# Designing a minibinder against a DUF306 domain-containing protein

The target is a DUF306 domain-containing protein from Sphingomonadaceae.

Target sequence: MVRVGDRPAASGLIGPQFKVEDINQTGLIDRSNVTVQFSQDGRVSGSAGCNRFTGDYSIEGQSLRIGPLAVTRRACVPTLGNQETRFLAILQDVTSWSVNSNGSVLFRADDGRYLAAIR

Starting binder: QELLEYFKNNLTPDFAELFVEDIIEDLEQMGVDEKEIKKYKKEFREILKKAASGNLSEKEKKKGKKLIKEYVEKYGYSGMKEMLLAFKEYLDQ

The two are predicted to dock like this:
């Protein structure tokens, strides 16, 4: 039985890649690939749909901090570029994570913006 | 331009790997044969990793500029224009 409010260990974030499925209620552009992965060496990386990113992270329980992100500069079609900008802005501002009742992971900023992701 | 400064400020081994991955993705989208993709992967990885460590000799800078020139002659800048121009400018220093 999966209960709302279960608090998985931070080790549950580290390793496998997450596929982002929602950027603050806007969904995603079909076939866009937005991912985030937290490695054991303290690096966060992934795809923002068009460009790739890397940076440092720190995690303490349900608290999550993302350091400055380095992002590649590929040219993007405008709609992907807009989605990428929104994704990266929220990711940069994340302060916590939790597991939804449906098993997805939420990454939340203090202002209520969020990313929803699965494995 | 500010692209050079962005490149210099963000050029770490991890970022170099992302640059290589972007090159590979563009080549795959163009339908380039896998043997040639592996060649460019190896060559770009080598020069970008050395650049990220700050250990480029003048000989290696010339090799990197030749690599970029050959790549652009075959495949154009495509979506990698900003990244390739920034790297070329970095090598020109």
């Amino acid at each position: 039985m999966v209960r709302v409010g279960d608090r998985p260990a931070a080790s549950g974030l580290i390793g496998p890649q997450f596929k982002v499925e929602d950027i603050n209620q806007t969904g995603l552009i079909d076939r866009s690939n937005v991912t985030v992965q937290f490695s054991q060496d303290g690096r966060v990386s992934g795809s923002a749909g068009c460009n790739r990113f890397t940076g440092d992270y720190s995690i303490e329980g349900q608290s999550l901090r993302i350091g400055p992100l380095a992002v590649t500069r590929r040219a993007c079609v405008p709609t992907l570029g807009n989605q990428e900008t929104r994704f990266l802005a929220i990711l940069q501002d994340v302060t916590s994570w939790s597991v939804n009742s449906n098993g997805s992971v939420l990454f939340r900023a203090d202002d209520g913006r969020y990313l929803a992701a699965i494995r | 331009q500010e692209l050079l400064e962005y490149f210099k400020n963000n050029l770490t081994p991890d970022f170099a790997e992302l640059f290589v991955e972007d090159i590979i993705e563009d080549l795959e989208q163009m339908g380039v044969d896998e043997k040639e993709i592996k060649k460019y992967k190896k060559e770009f990885r080598e020069i970008l990793k050395k650049a990220a460590s700050g250990n480029l000799s003048e000989k290696e800078k010339k090799k990197g500029k030749k690599l970029i020139k050959e790549y652009v002659e075959k495949y154009g800048y495509s979506g990698m224009k900003e990244m390739l121009l920034a790297f070329k400018e970095y090598l020109d220093q």

Every structure and binding effect described here is computed, and none has been measured.

## 1. Mutant Y6F/M83Q

Binder Tyr6, in helix 1, hydrogen-bonds to the backbone of target Val71 and rests against Arg73. Binder Met83, in helix 5, touches target Thr72 and Arg73. What does Y6F/M83Q do to the starting design?

Prediction: Binding is much weaker, and no reliable bound arrangement emerges. Phenylalanine lacks tyrosine's hydroxyl and glutamine is more polar than methionine, so either substitution could be responsible.

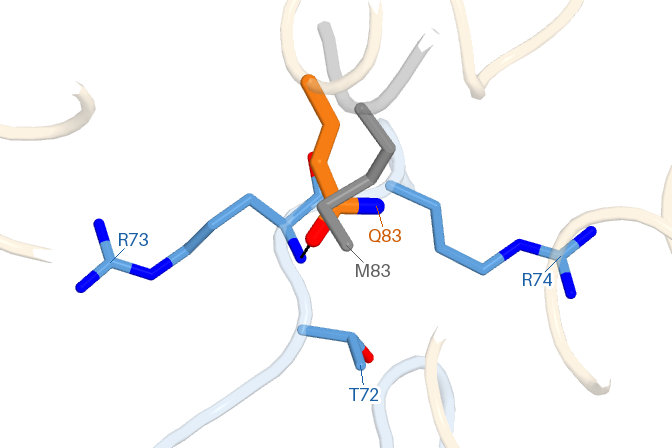
M83Q beside target Thr72, Arg73 and Arg74, with the old side chain gray, the new one orange and target residues blue. These views use one predicted model apiece and draw its polar contacts as dashes; the description keeps to bonds found in a majority of the models.

## 2. Mutant F15Y

In helix 2, binder Phe15 lies against Ala70 and Thr72 of a target loop. What happens when F15Y adds a hydroxyl?

Prediction: The mutant is expected to be a stronger binder and becomes the running best. Tyr15 keeps those contacts and also reaches Val71, hydrogen-bonding to its backbone. Binder Leu3 meets target Arg73, while binder Asp26 loses its salt bridge to target Arg74. Fuller contact with the loop probably explains the gain.

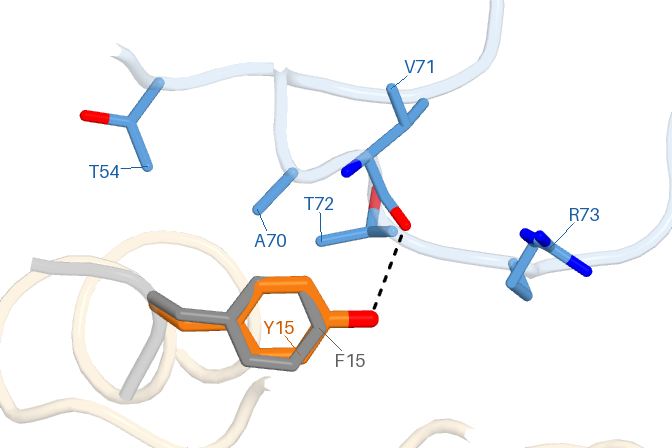
F15Y with target Ala70, Val71 and Thr72.

## 3. Mutant L18E/E21R

Also in helix 2, binder Leu18 covers target strand residues Arg52, Phe53 and Thr54, and binder Glu21 forms a salt bridge with Arg52. How does L18E/E21R fare?

Prediction: Binding is far weaker, with no dependable placement on the target. Glu18 may be costly to bury, and Arg21 may repel target Arg52, but this mutant cannot separate those effects.

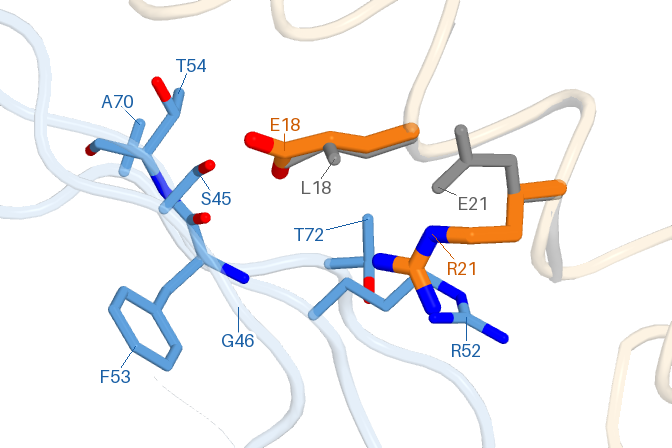
L18E/E21R laid onto the earlier design's pose, near target Arg52, Phe53 and Thr54.

## 4. Mutant Y6D/N10Y

Binder Tyr6 contacts target Val71 and Arg73, while Asn10, a turn along helix 1, touches target Ala70. What follows from Y6D/N10Y?

Prediction: This mutant is far inferior by the score. Asp6 forms a salt bridge with target Arg73, Tyr10 lies against Ala70 and Val71, and binder Asp26 regains target Arg74. These additions apparently cannot replace Tyr6's ring and backbone hydrogen bond, though Tyr10 may carry its own cost.

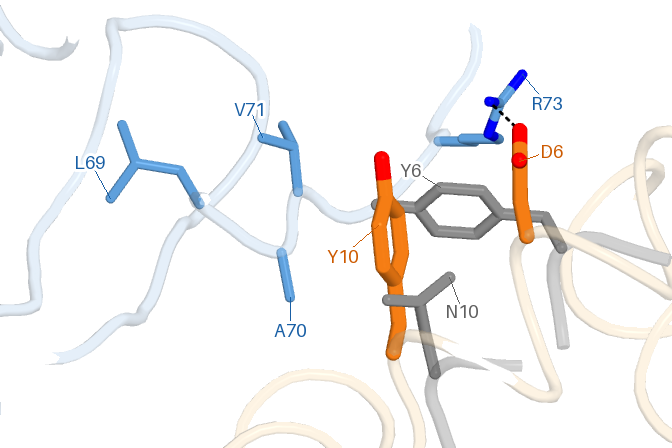
Y6D/N10Y with target Ala70, Val71 and Arg73.

## 5. Mutant D22H/E25D

In helix 2, binder Asp22 forms a salt bridge with target Arg52 and hydrogen-bonds to Thr72 and, through a backbone contact, Arg74. Binder Glu25 pairs with both arginines. What is the effect of D22H/E25D?

Prediction: Binding is much stronger, and the running best now carries F15Y/D22H/E25D. His22 keeps the hydrogen bond to target Thr72 and nestles against Asn51, Arg52 and Arg74, while Asp25 pairs only with Arg52. Binder Leu18 gains target Thr72, and binder Asp26 pairs with Arg74 again. The binder's Leu3 contact and Tyr15 hydrogen bond disappear.

Histidine's ring may fill this spot better while a shorter acid still serves Arg52, but neither substitution can be credited alone.

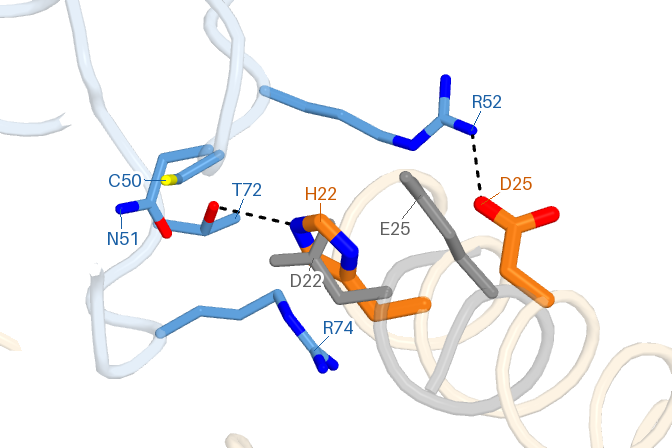
D22H/E25D with target Asn51, Arg52, Thr72 and Arg74.

## 6. Mutant Y6F

Binder Tyr6 still hydrogen-bonds to the backbone of target Val71 and leans on Arg73. What does Y6F do by itself?

Prediction: The mutant is expected to be a much weaker binder than the running best, and it finds no convincing pose. Only the hydroxyl has gone, which suggests that its hydrogen bond anchors helix 1. This loss could also account for the first mutant's result.

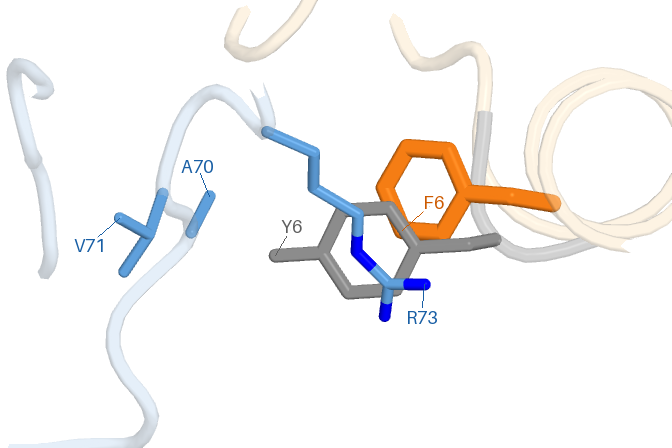
Y6F with target Ala70, Val71 and Arg73.

## 7. Mutant D25Y

Binder Asp25 forms a salt bridge with target Arg52. How does D25Y, an aromatic ring in place of the acid, compare?

Prediction: Binding weakens sharply. Tyr25 makes no lasting contact with the target, and binder His22 loses touch with target Asn51. Tyrosine can stack against arginine, but this position seems to need a negative charge.

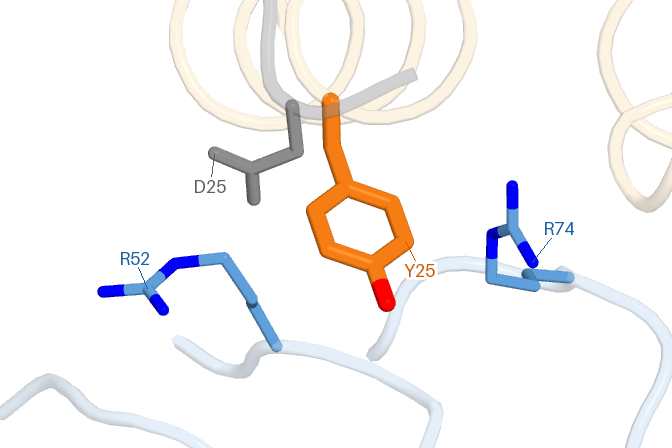
D25Y with target Arg52 and Arg74.

## 8. Mutant Y6F/E21A

Binder Tyr6 holds the backbone of target Val71, and binder Glu21 pairs with target Arg52. Where does Y6F/E21A leave the design?

Prediction: It is far inferior by the score, and its position on the target is uncertain. Alanine cannot form a salt bridge, but Y6F alone has a similar effect, so we learn little about Glu21.

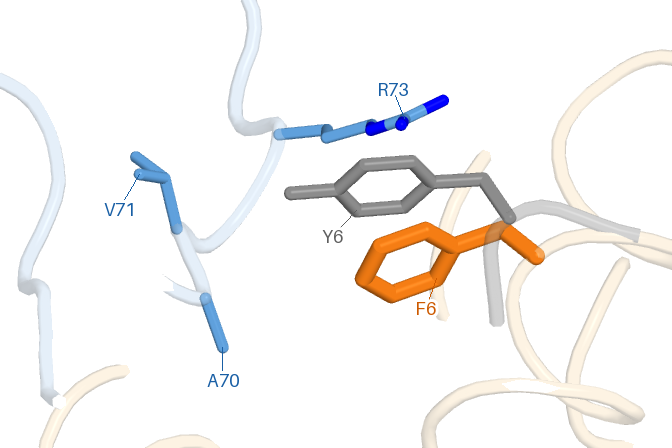
The Y6F substitution with target Ala70, Val71 and Arg73.

## 9. Mutant D25E/M80W

Binder Asp25 pairs with target Arg52, and Met80, in a binder loop, touches target Arg74. What comes of enlarging both with D25E/M80W?

Prediction: Binding is much weaker. Glu25 keeps the salt bridge, and Trp80 spreads over target Thr72, Arg73 and Arg74. The binder's Leu3 contact and Tyr15 hydrogen bond return. However, binder His22 loses target Arg74, and binder Met83 loses Thr72 and Arg74. The bulky tryptophan may displace its neighbours, although Glu25 could contribute.

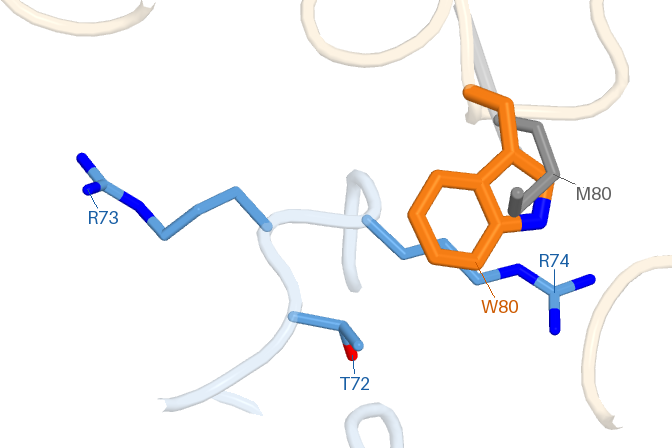
The M80W substitution with target Thr72, Arg73 and Arg74.

## 10. Mutant Y6F/D25E

Binder Tyr6 meets target Val71 and Arg73, and binder Asp25 meets target Arg52. What should we expect from Y6F/D25E?

Prediction: A far weaker binder is expected, with no well-defined complex. The missing Tyr6 hydroxyl is probably explanation enough, and it masks any effect of the longer acid.

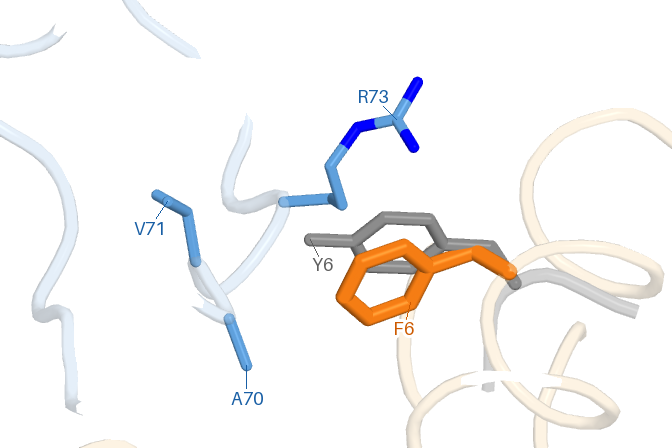
The Y6F substitution beside target Ala70, Val71 and Arg73.

## 11. Mutant Y15F/D25E

Binder Tyr15 lies along target Ala70, Val71 and Thr72, while binder Asp25 pairs with target Arg52. What happens when Y15F/D25E restores both starting residues?

Prediction: Binding is weaker. Phe15 touches only target Thr72, Glu25 keeps the salt bridge, and binder Met83 loses target Arg74. Reduced coverage of the loop fits the earlier gain from F15Y, though both substitutions may matter. The drop is milder than with D25E/M80W, which casts further suspicion on Trp80.

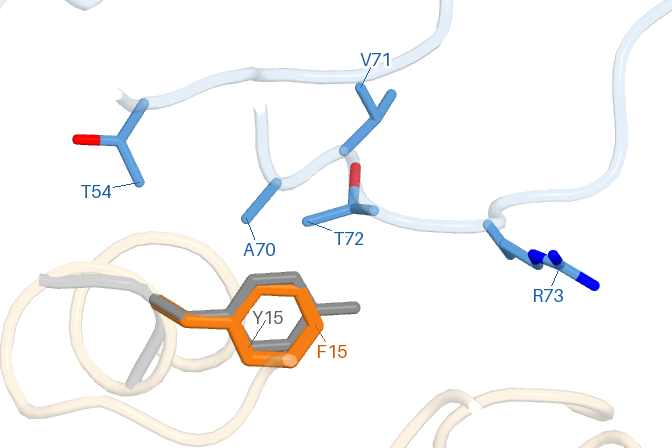
The Y15F substitution with target Ala70, Val71 and Thr72.

## 12. Mutant L18V/D26L

Binder Leu18 sits on target Arg52, Phe53, Thr54 and Thr72. Binder Asp26, farther along helix 2, forms a salt bridge with target Arg74. How does L18V/D26L perform?

Prediction: The score puts it far below the running best, and no trustworthy pose appears. Valine may be too short to span the patch, and leucine cannot pair with Arg74's charge. Their shares of the loss are unknown.

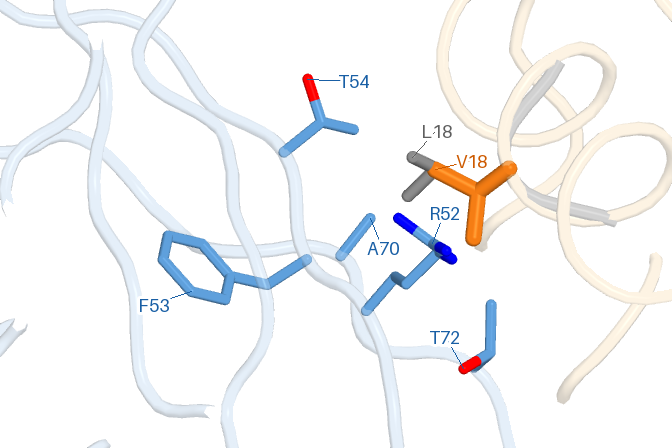
The L18V substitution laid onto the earlier design's pose, near target Arg52, Phe53, Thr54 and Thr72.

## 13. Mutant Y6R

Binder Tyr6 hydrogen-bonds to target Val71 and lies against Arg73. Arginine can also donate hydrogen bonds, so what does Y6R do?

Prediction: Binding is far weaker, and the binder has no clear place on the target. A flexible side chain probably cannot reproduce tyrosine's geometry, and its positive charge may repel target Arg73.

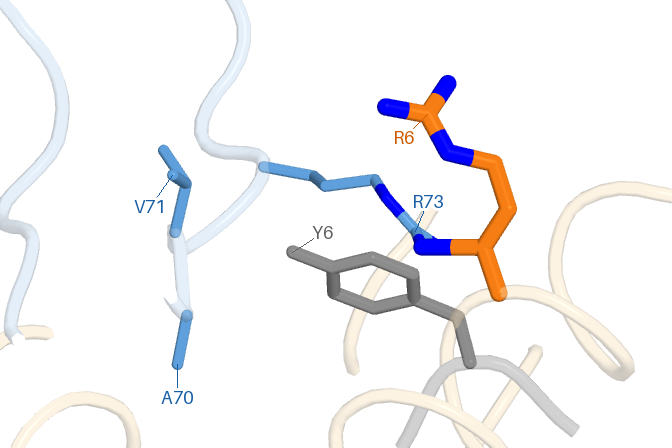
Y6R with target Ala70, Val71 and Arg73.

## 14. Mutant Y15R/E21L

Binder Tyr15 covers target Ala70, Val71 and Thr72, and binder Glu21 pairs with target Arg52. What is the result of Y15R/E21L?

Prediction: The mutant is expected to be a much weaker binder, and its pose is unresolved. It gives up an aromatic ring and a salt bridge while becoming more positive against an arginine-rich surface. Any of these could be the cause.

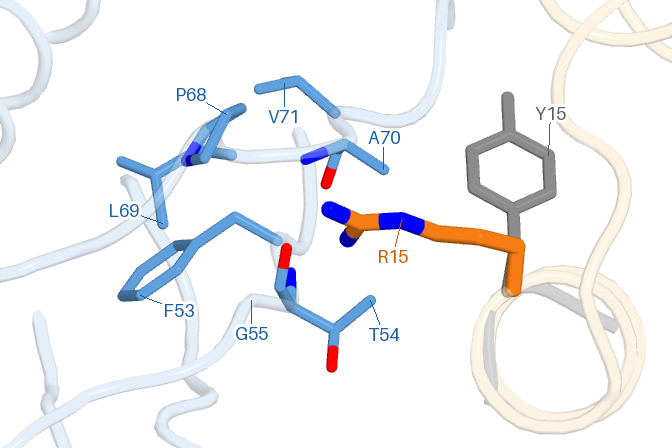
The Y15R substitution laid onto the earlier design's pose, near target Thr54, Ala70 and Val71.

## 15. Mutant Y6M/D14G

Binder Tyr6 contacts target Val71 and Arg73. Binder Asp14, in helix 2, forms a salt bridge with target Arg43 and touches Thr54. How does Y6M/D14G compare?

Prediction: Binding falls substantially. Met6 still rests on target Arg73 but makes no hydrogen bond to Val71, and Gly14 only grazes Thr54. Binder Tyr15 regains its hydrogen bond to Val71, evidently without compensating. Both lost polar contacts may matter, and glycine may also loosen the helix.

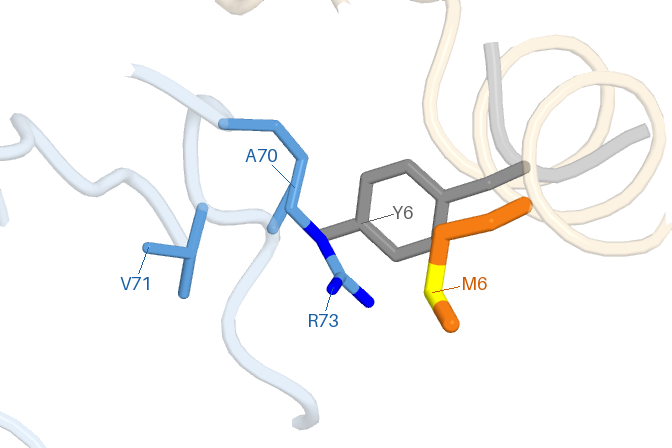
The Y6M substitution with target Ala70, Val71 and Arg73.

## 16. Mutant L18E

Binder Leu18 lies across target Arg52, Phe53, Thr54 and Thr72. With that arginine nearby, what does L18E do alone?

Prediction: It is far inferior by the score, with no credible bound arrangement. The position appears to need hydrophobic packing more than a charge partner for Arg52. This substitution could by itself explain the L18E/E21R result.

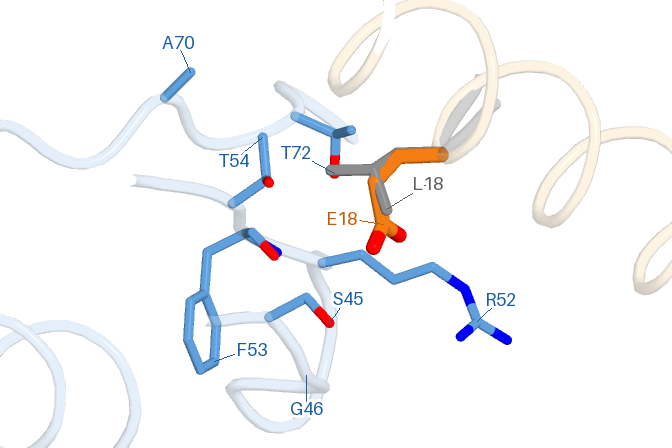
L18E laid onto the earlier design's pose, near target Arg52, Phe53, Thr54 and Thr72.

## What this target wants from a binder

The best design overall carries F15Y/D22H/E25D. Its predicted binding is much stronger than the starting design's, and its interface is modelled with confidence.

Final binder: QELLEYFKNNLTPDYAELFVEHIIDDLEQMGVDEKEIKKYKKEFREILKKAASGNLSEKEKKKGKKLIKEYVEKYGYSGMKEMLLAFKEYLDQ

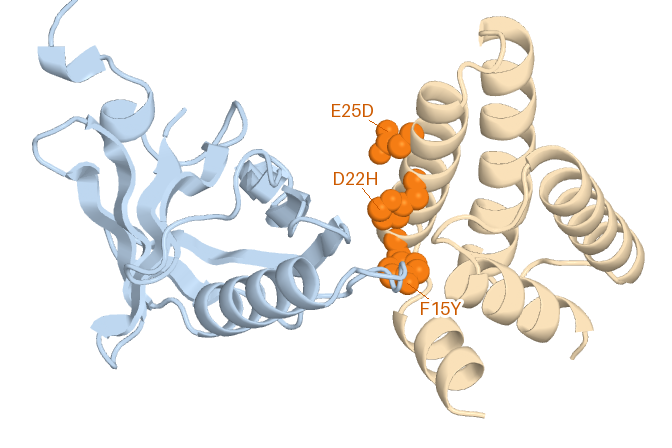
The final complex, with the target pale blue, the binder pale orange and the side chains that differ from the start as orange spheres.

Along the target loop from Ala70 to Thr72, the predictions favor tyrosine at binder positions 6 and 15. Tyr6 hydrogen-bonds to the Val71 backbone, and every mutant replacing it fares far worse. Tyr15 seems to help through packing, since its hydrogen bond is absent from the final model.

At the centre, they favor hydrophobic Leu18 and the combination of His22 with Asp25. Binder acids meet the surrounding target arginines: Asp14 pairs with Arg43, Glu21 and Asp25 with Arg52, and Asp26 with Arg74. Among these acids, only Asp25 is tested alone. Binder Met80 and Met83 cover target Thr72 to Arg74, while binder Gly79 makes a backbone hydrogen bond with target Ala75.

The predictions argue against losing the Tyr6 hydroxyl, placing an acid at position 18 or putting tyrosine at 25. More tentatively, they disfavor extra bulk at 80 and added positive charge facing the target's arginines.